A flat, mixed surface is a hard thing to hold. The site considered here offers a binder several positively charged arginine side chains, the broad faces of aromatic rings, a proline, and a stretch of loop whose backbone can form hydrogen bonds. A good partner has to answer charge with charge, cover the greasy patches and satisfy the polar backbone, all from one small scaffold. The target is a DUF4326 domain-containing protein from bacteria, and the binder is a minibinder built from four helices.

The target's sequence: MPERIQRKRTKGWKMPTNAIYVGRPTSWGNPYADKDNSELVRLFSQNCLTPEFMRSVRSELKGKDLVCWCPLDQLCHADVLLNIANEEAD

The starting binder's sequence: SKSLVERTFEKAEEINPTMARQVRKLFDAAPPEAQREIIRVLANFVRKEDELDDKGVEDPKRFERVEVDAMTRIMRIVARARAAAAAAQ

Predicted starting complex, target first:
Amino acid sequence: MPERIQRKRTKGWKMPTNAIYVGRPTSWGNPYADKDNSELVRLFSQNCLTPEFMRSVRSELKGKDLVCWCPLDQLCHADVLLNIANEEAD
Amino acid sequence: SKSLVERTFEKAEEINPTMARQVRKLFDAAPPEAQREIIRVLANFVRKEDELDDKGVEDPKRFERVEVDAMTRIMRIVARARAAAAAAQ
Repeated sequence: MPERIQRKRTKGWKMPTNAIYVGRPTSWGNPYADKDNSELVRLFSQNCLTPEFMRSVRSELKGKDLVCWCPLDQLCHADVLLNIANEEAD
Repeated sequence: SKSLVERTFEKAEEINPTMARQVRKLFDAAPPEAQREIIRVLANFVRKEDELDDKGVEDPKRFERVEVDAMTRIMRIVARARAAAAAAQ
């Protein structure tokens, strides 16, 4: 099951080989900043999910663990990306 | 033996493989002068990451700032190259 992974810079931590970093400055990143995480996720969901972007998410992120800096106990745009990428079609 | 370009991308991929792949696409599409500028920025990015590691920095915001700054500079290089190409038509 694809999961969200917290990126770290502690000694010994390495980016998993089958994971995709979805934070800034990559094209997957949330362009909004400097707000509460719930507000950042809301703005991402409202303004960044164009049909072209969602198509890319489904084609490129399906089945991949997603990495960002956010602690796992906080909301993150990566959760939105996981849901879109791995939604099942009827 | 590996070229400077290859070594620089290998180091960048160890740091952030997703960012490195996106930069590679921009690099491959860029003309030679812009390619040289992109490699200088990417090499500087690698050096700054090494400096933070050598100092024992673990704060994610310091590393994110270095990555964002590098990509911002690369996107400016690409934009200037695209504008120059458009003006030449």

Everything below, structures and outcomes alike, is computed rather than measured, so real binding could turn out differently in an experiment.

In the starting model, the binder's helix 2 lies along the target's Tyr21 and the loop from Pro25 to Ser27. Its Thr18 side chain hydrogen-bonds to the backbone of Tyr21, and its Gln22 side chain bonds to Ser27, both backbone and side chain. On helix 3, binder residues Glu49 and Asp53 form salt bridges with the target's Arg9. On helix 4, Pro60, Phe63 and Glu64 cover the target's Trp69, Glu67 pairs with Arg7, and Val68 and Met71 rest against Pro25. Each mutant below changes the current lead. If it is predicted to be better, it becomes the new lead; otherwise its swaps are dropped.

The first mutant combines E58Q, in the loop before helix 4, with M71L, on helix 4. The predicted outcome is a large loss of affinity, so the start remains the current lead. Glu58 makes only slight contact with the target's Arg9 and Thr10, and Gln58 keeps just a trace of the contact with Thr10. Leu71 still rests on Pro25, as Met71 does. The clearer losses are elsewhere: Gln22 gives up its bond to the backbone of Ser27, and both Gln22 and Thr18 leave Thr26. A new salt bridge from the binder's Lys61 to the target's Asp34 does not make up for this in the prediction. The contacts do not show which swap is responsible.

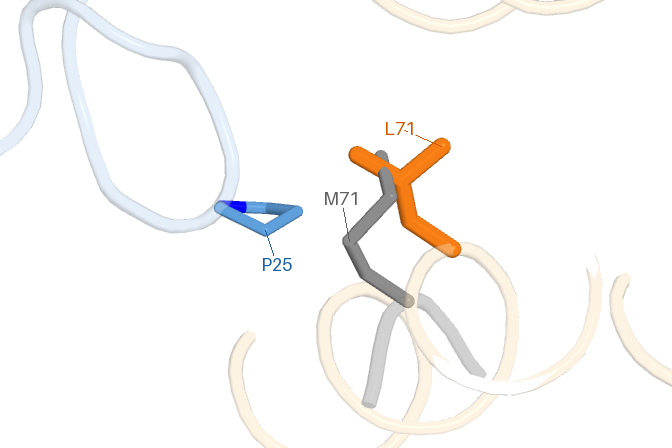
Close-up of M71L beside the target's Pro25, with the old side chain in gray, the new one in orange and the target in blue. Here and below, any dashes link polar atoms that lie close in one sampled model; the description keeps to bonds found in a majority of the models.

The next mutant pairs V5P, on helix 1, with Q22E, on helix 2. Predicted binding goes up, and both swaps are carried forward. Position 5 has no steady contact with the target before or after. Glu22 keeps every contact that Gln22 had: it lies against Thr26 and Ser27 and hydrogen-bonds to Ser27's backbone and side chain. The contact pattern therefore does not explain the gain. One inference is that the added negative charge suits a site rich in arginine, but V5P arrives at the same time and may contribute.

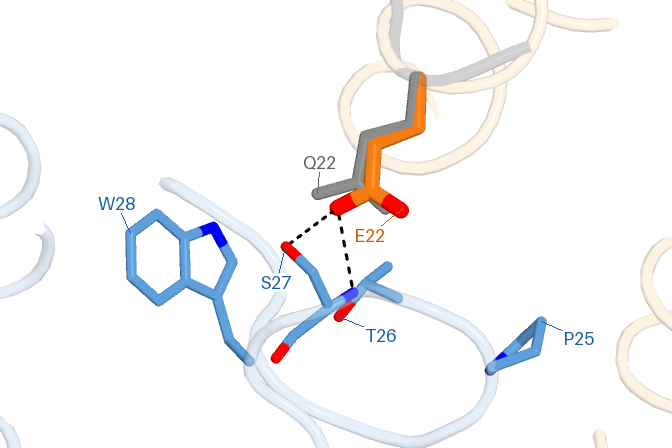
Close-up of Q22E near the target's Pro25, Thr26, Ser27 and Trp28.

The following mutant carries N16A, in the loop between helices 1 and 2, and E22A. Against the current lead, it is predicted to be a much poorer binder, and the lead stands. Asn16 lies against the target's Tyr21, and Glu22 holds Ser27. With both cut back to alanine, the model no longer settles on a pose it can trust, so there are no new contacts to read. A likely reason is that alanine has no polar group with which to replace Glu22's hydrogen bonds, though the two swaps are not separated.

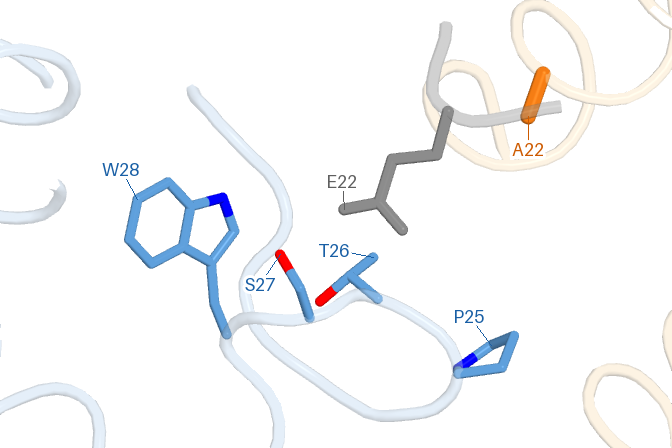
Close-up of E22A near the target's Pro25, Thr26, Ser27 and Trp28.

Position 22 changes again in the mutant E22K plus E64L, the second swap being on helix 4. The binding outlook is strongly negative by prediction, and the lead is unchanged. Glu22 makes the same bonds to Ser27 as before, while Glu64 only grazes the target's Arg24 and Trp69. The mutant yields no dependable pose. Lysine reverses the charge at position 22, which plausibly sits badly among the target's arginines, but E64L cannot be excluded from the blame here.

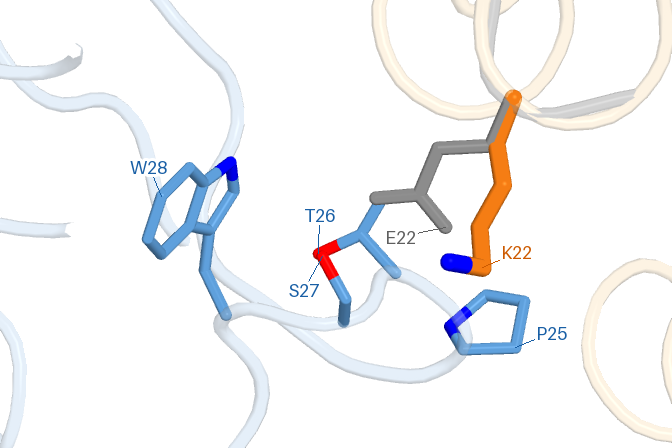
Close-up of E22K, laid onto the earlier design's pose, near the target's Pro25, Thr26, Ser27 and Trp28.

Next come E22F and F63D, the latter on helix 4. With these swaps, the binder is predicted to grip the target worse, and they are dropped. Phe22 finds no steady contact, so the bonds to Ser27 disappear. Asp63 exchanges Phe63's packing on Arg9 for a salt bridge with it, and still touches Trp69. Leu52 and Glu58 of the binder also pick up contacts around the target's Lys8 and Arg9, while Met19 leaves Pro25. The new salt bridge evidently does not offset the losses in the model; phenylalanine's lack of a hydrogen-bonding side chain is one probable cause.

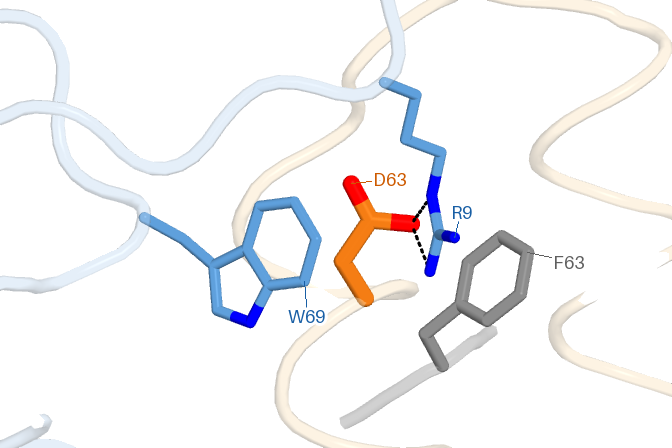
Close-up of F63D beside the target's Arg9 and Trp69.

The next mutant joins E58T, in the loop, to R62I, on helix 4. The interface is predicted to be more stable, and both swaps enter the current lead. Where Glu58 only brushes the target's Arg9 and Thr10, Thr58 packs against both. Position 62 has no steady contact with either side chain. Thr18 loses its touch on Ile20, a small cost. The closer fit of Thr58 may account for some of the gain, although R62I is never tested apart from it.

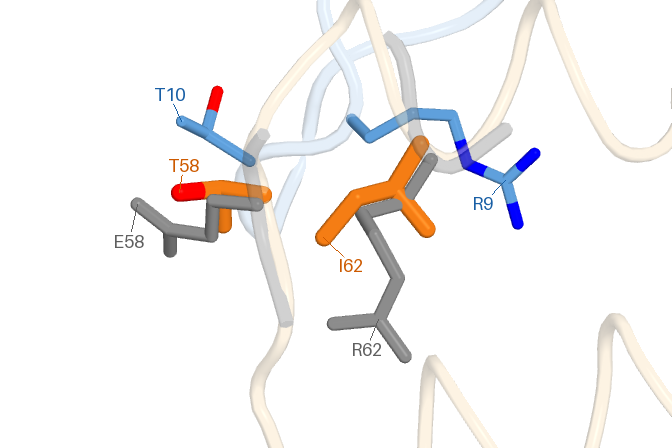
Close-up of E58T and R62I, with the target's Arg9 and Thr10.

Then E13R, on helix 1, is combined with D50N, on helix 3. The predicted outcome is essentially no change in affinity, and the lead is kept as it was. Neither position has a steady contact with the target, before or after. Met19 loses its packing on Pro25, apparently at little cost. Distance from the target is the simplest explanation for the indifference, even though E13R reverses a charge.

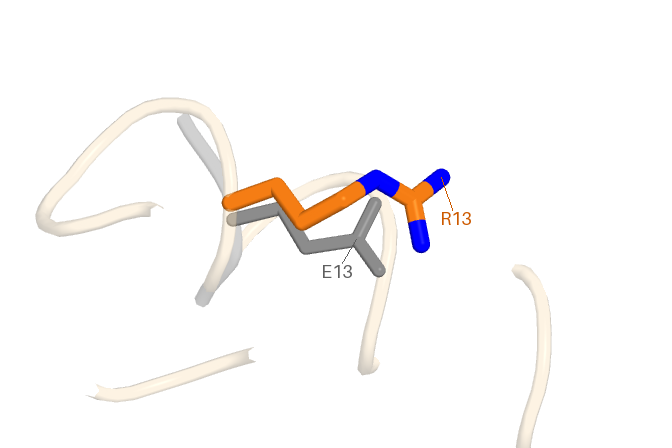
Close-up of E13R, with no target residue close enough to be drawn.

The mutant I15M plus T18G changes the end of helix 1 and the start of helix 2. Predicted binding goes down, and the lead is retained. At position 15 it is the binder's backbone that bonds to the target's Arg7, and Met15 keeps this bond while adding one to Arg9. Gly18, by contrast, loses the hydrogen bond to Tyr21's backbone and the packing on Tyr21, leaving only a faint touch on Thr26. Glycine has no side chain to do that work, which probably explains much of the decline. Contacts on helix 4 shift too, with Glu64 moving from Trp69 to Arg24 and Val68 leaving Pro25.

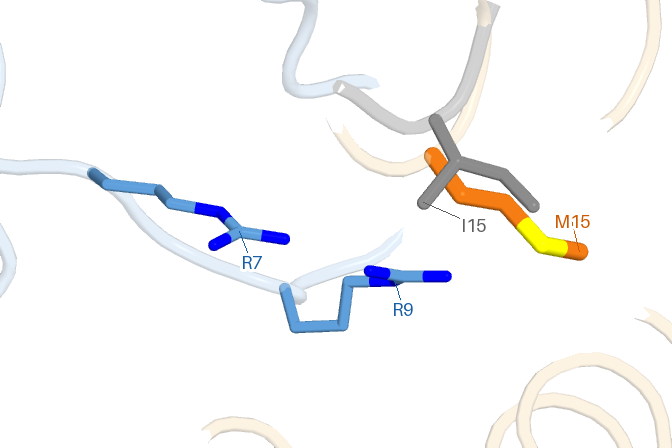
Close-up of I15M near the target's Arg7 and Arg9.

Next, E49V on helix 3 is paired with T58E, which restores the original loop residue. Against the current lead, the binder is predicted to be about unchanged, and neither swap is adopted. Val49 loses the salt bridge and barely meets Arg9. Glu58 keeps its packing on Thr10 but not on Arg9, while Thr18 regains Ile20. Asp53 still pairs with Arg9, and this remaining negative charge may cushion the loss of Glu49.

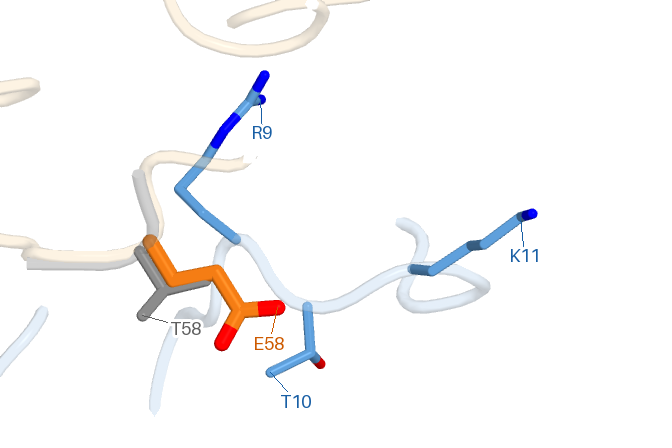
Close-up of T58E near the target's Arg9, Thr10 and Lys11.

The mutant N16E plus V68F alters the loop after helix 1 and the middle of helix 4. Its predicted binding outlook is strongly negative, and the lead holds. In the lead, Asn16 packs on the target's Arg7 and Tyr21, and Val68 on Arg24 and Pro25. No reliable pose emerges with the swaps in place. Phenylalanine is much bulkier than valine and may not fit where Val68 does, but the effect of N16E is not isolated.

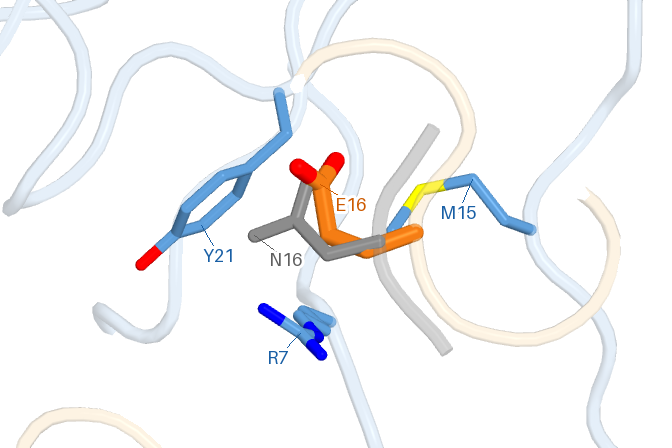
Close-up of N16E near the target's Arg7, Met15 and Tyr21.

Position 16 is changed again in N16I, together with E64L. With these swaps, the binder is predicted to grip the target about as well as before, and the lead stays. Ile16 keeps Tyr21 but gives up Arg7, and the backbone bond from the binder's Ile15 to Arg7 goes as well. Leu64 moves from Trp69 to Arg24. Isoleucine's greasy side chain can still cover an aromatic ring, which may help to balance the losses. The result also makes E64L a less likely sole cause of the earlier failure alongside E22K.

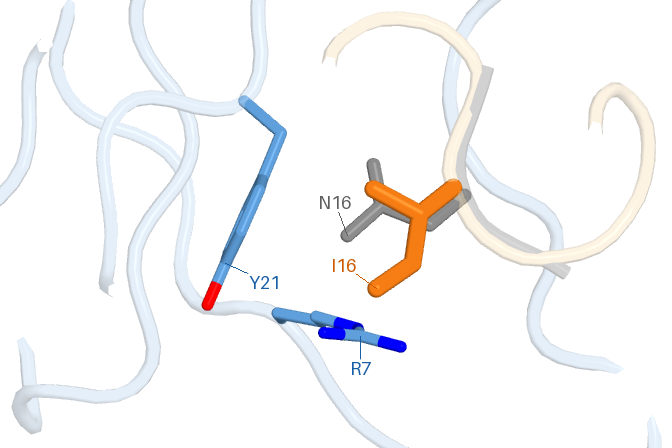
Close-up of N16I near the target's Arg7 and Tyr21.

Next, E49K on helix 3 is combined with M71E on helix 4. The interface is predicted to be far less stable, and both swaps are discarded. Glu49 forms a salt bridge with Arg9, and Met71 packs on Pro25; the mutant gives no pose firm enough to show what replaces them. Lysine puts a positive charge opposite a positive arginine, a plausible source of repulsion. M71E also places a charge against a proline, so the blame may be shared.

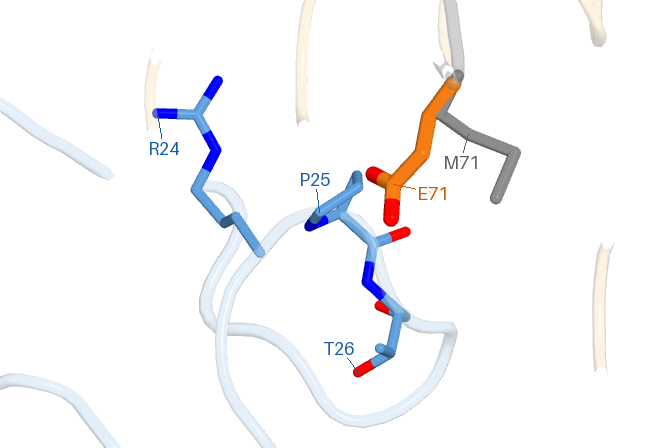
Close-up of M71E, laid onto the earlier design's pose, near the target's Arg24, Pro25 and Thr26.

The next mutant brings together N16T and T58V, both in loops. The predicted outcome is a large loss of affinity, and the lead is unchanged. Asn16 touches Arg7 and Tyr21, and Thr58 touches Arg9 and Thr10, but the mutant's own contacts cannot be read with confidence. Both swaps look mild on paper, and nothing in the contacts explains so large a drop.

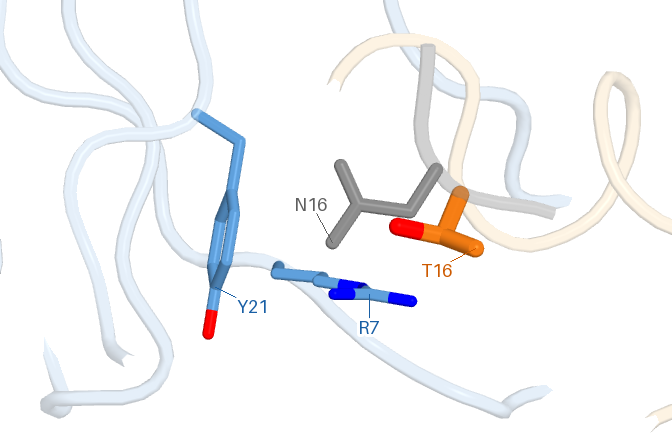
Close-up of N16T near the target's Arg7 and Tyr21.

Then T18L, on helix 2, meets E49Q, on helix 3. Predicted binding goes down sharply, and the lead remains. Thr18 bonds to Tyr21's backbone and packs on Tyr21 and Thr26, while Glu49 pairs with Arg9. No trustworthy pose is found for the mutant. Leucine cannot make Thr18's side-chain hydrogen bond, a probable factor. Losing the charge at position 49 seems a weaker explanation, since E49V is tolerated alongside T58E.

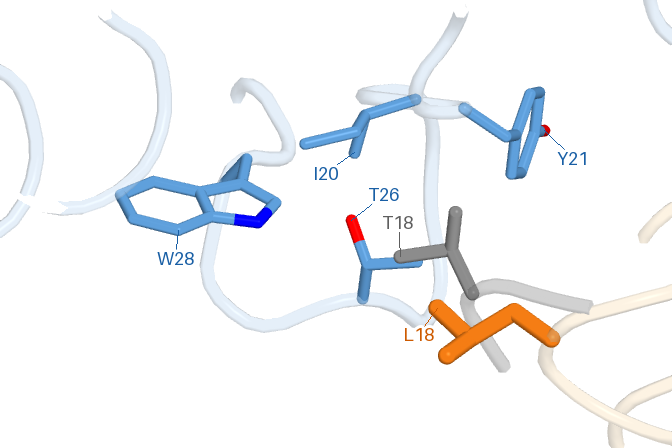
Close-up of T18L near the target's Ile20, Tyr21, Thr26 and Trp28.

The mutant P60D plus V68I makes two swaps on helix 4. Against the current lead, it is predicted to be about an equal binder, so the lead is kept. Asp60 still packs on Trp69, and Ile68 holds the same Arg24 and Pro25 as Val68. Glu64 gains a salt bridge with Arg24, while Thr58 lets go of Thr10. Isoleucine is only slightly larger than valine and equally greasy, which fits its easy acceptance.

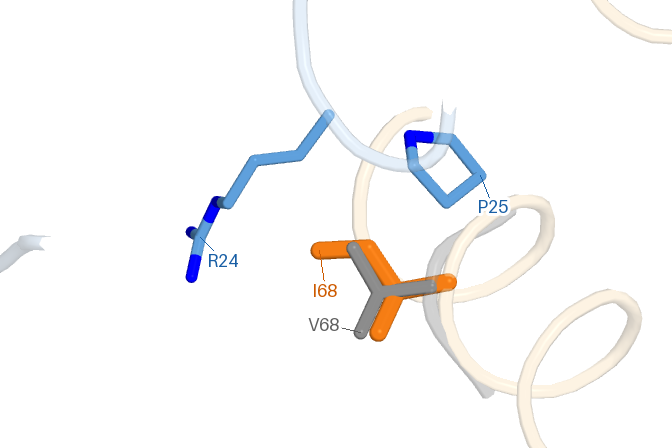
Close-up of V68I beside the target's Arg24 and Pro25.

Another mutant replaces two acids with tyrosine: D53Y on helix 3 and E67Y on helix 4. Its predicted binding outlook is strongly negative, and the lead is not replaced. Asp53 forms a salt bridge with Arg9; Glu67 forms one with Arg7 and also packs on Pro25. The model offers no convincing pose for the mutant. Tyrosine carries no negative charge to answer either arginine, a likely reason for the drop, though the two positions are not tested separately.

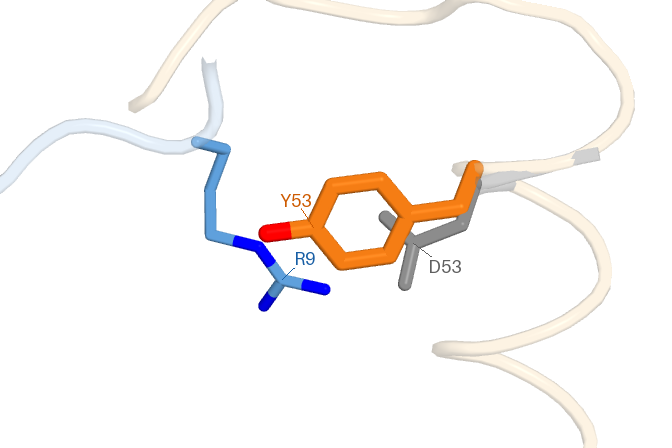
Close-up of D53Y, laid onto the earlier design's pose, beside the target's Arg9.

The best design overall is therefore the lead set by E58T and R62I, which also carries V5P and Q22E. It is predicted to bind better than the start.

The best design's sequence: SKSLPERTFEKAEEINPTMAREVRKLFDAAPPEAQREIIRVLANFVRKEDELDDKGVTDPKIFERVEVDAMTRIMRIVARARAAAAAAQ

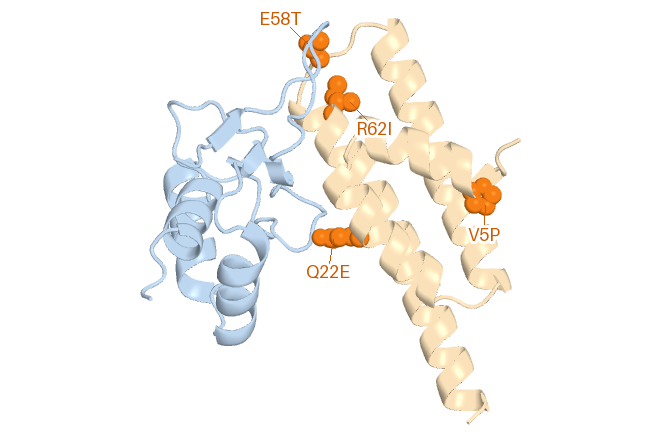
The whole complex, with the target in pale blue, the binder in pale orange and the side chains that differ from the start as orange spheres.

What this target wants, as far as the predictions go, is acid facing its arginines, a polar hold on its loop backbone, and modest greasy cover over its proline and tryptophan. Position 22 gives the most consistent lesson: they favor glutamate, while alanine, lysine and phenylalanine all appear in poorer mutants, each with a partner swap. Position 18 favors threonine, small and able to hydrogen-bond; glycine and leucine both coincide with losses. Acids at 53 and 67 look valuable but were only removed together. At 49, an acid suits Arg9, yet valine passes in one pairing, so the thing to avoid is chiefly a positive charge. Position 58 accepts threonine or glutamate, with threonine in the best design.

Along helix 4, position 68 favors a compact greasy residue, valine or isoleucine, over a bulky aromatic. Phe63 covers both Arg9 and Trp69 and is best kept, though its one replacement came with E22F. Met71 is also the safer choice against Pro25, while position 60 tolerates aspartate. Position 16 is harder to read: asparagine serves well and isoleucine is tolerated in one pairing, but alanine, glutamate and threonine all fall in failed pairs.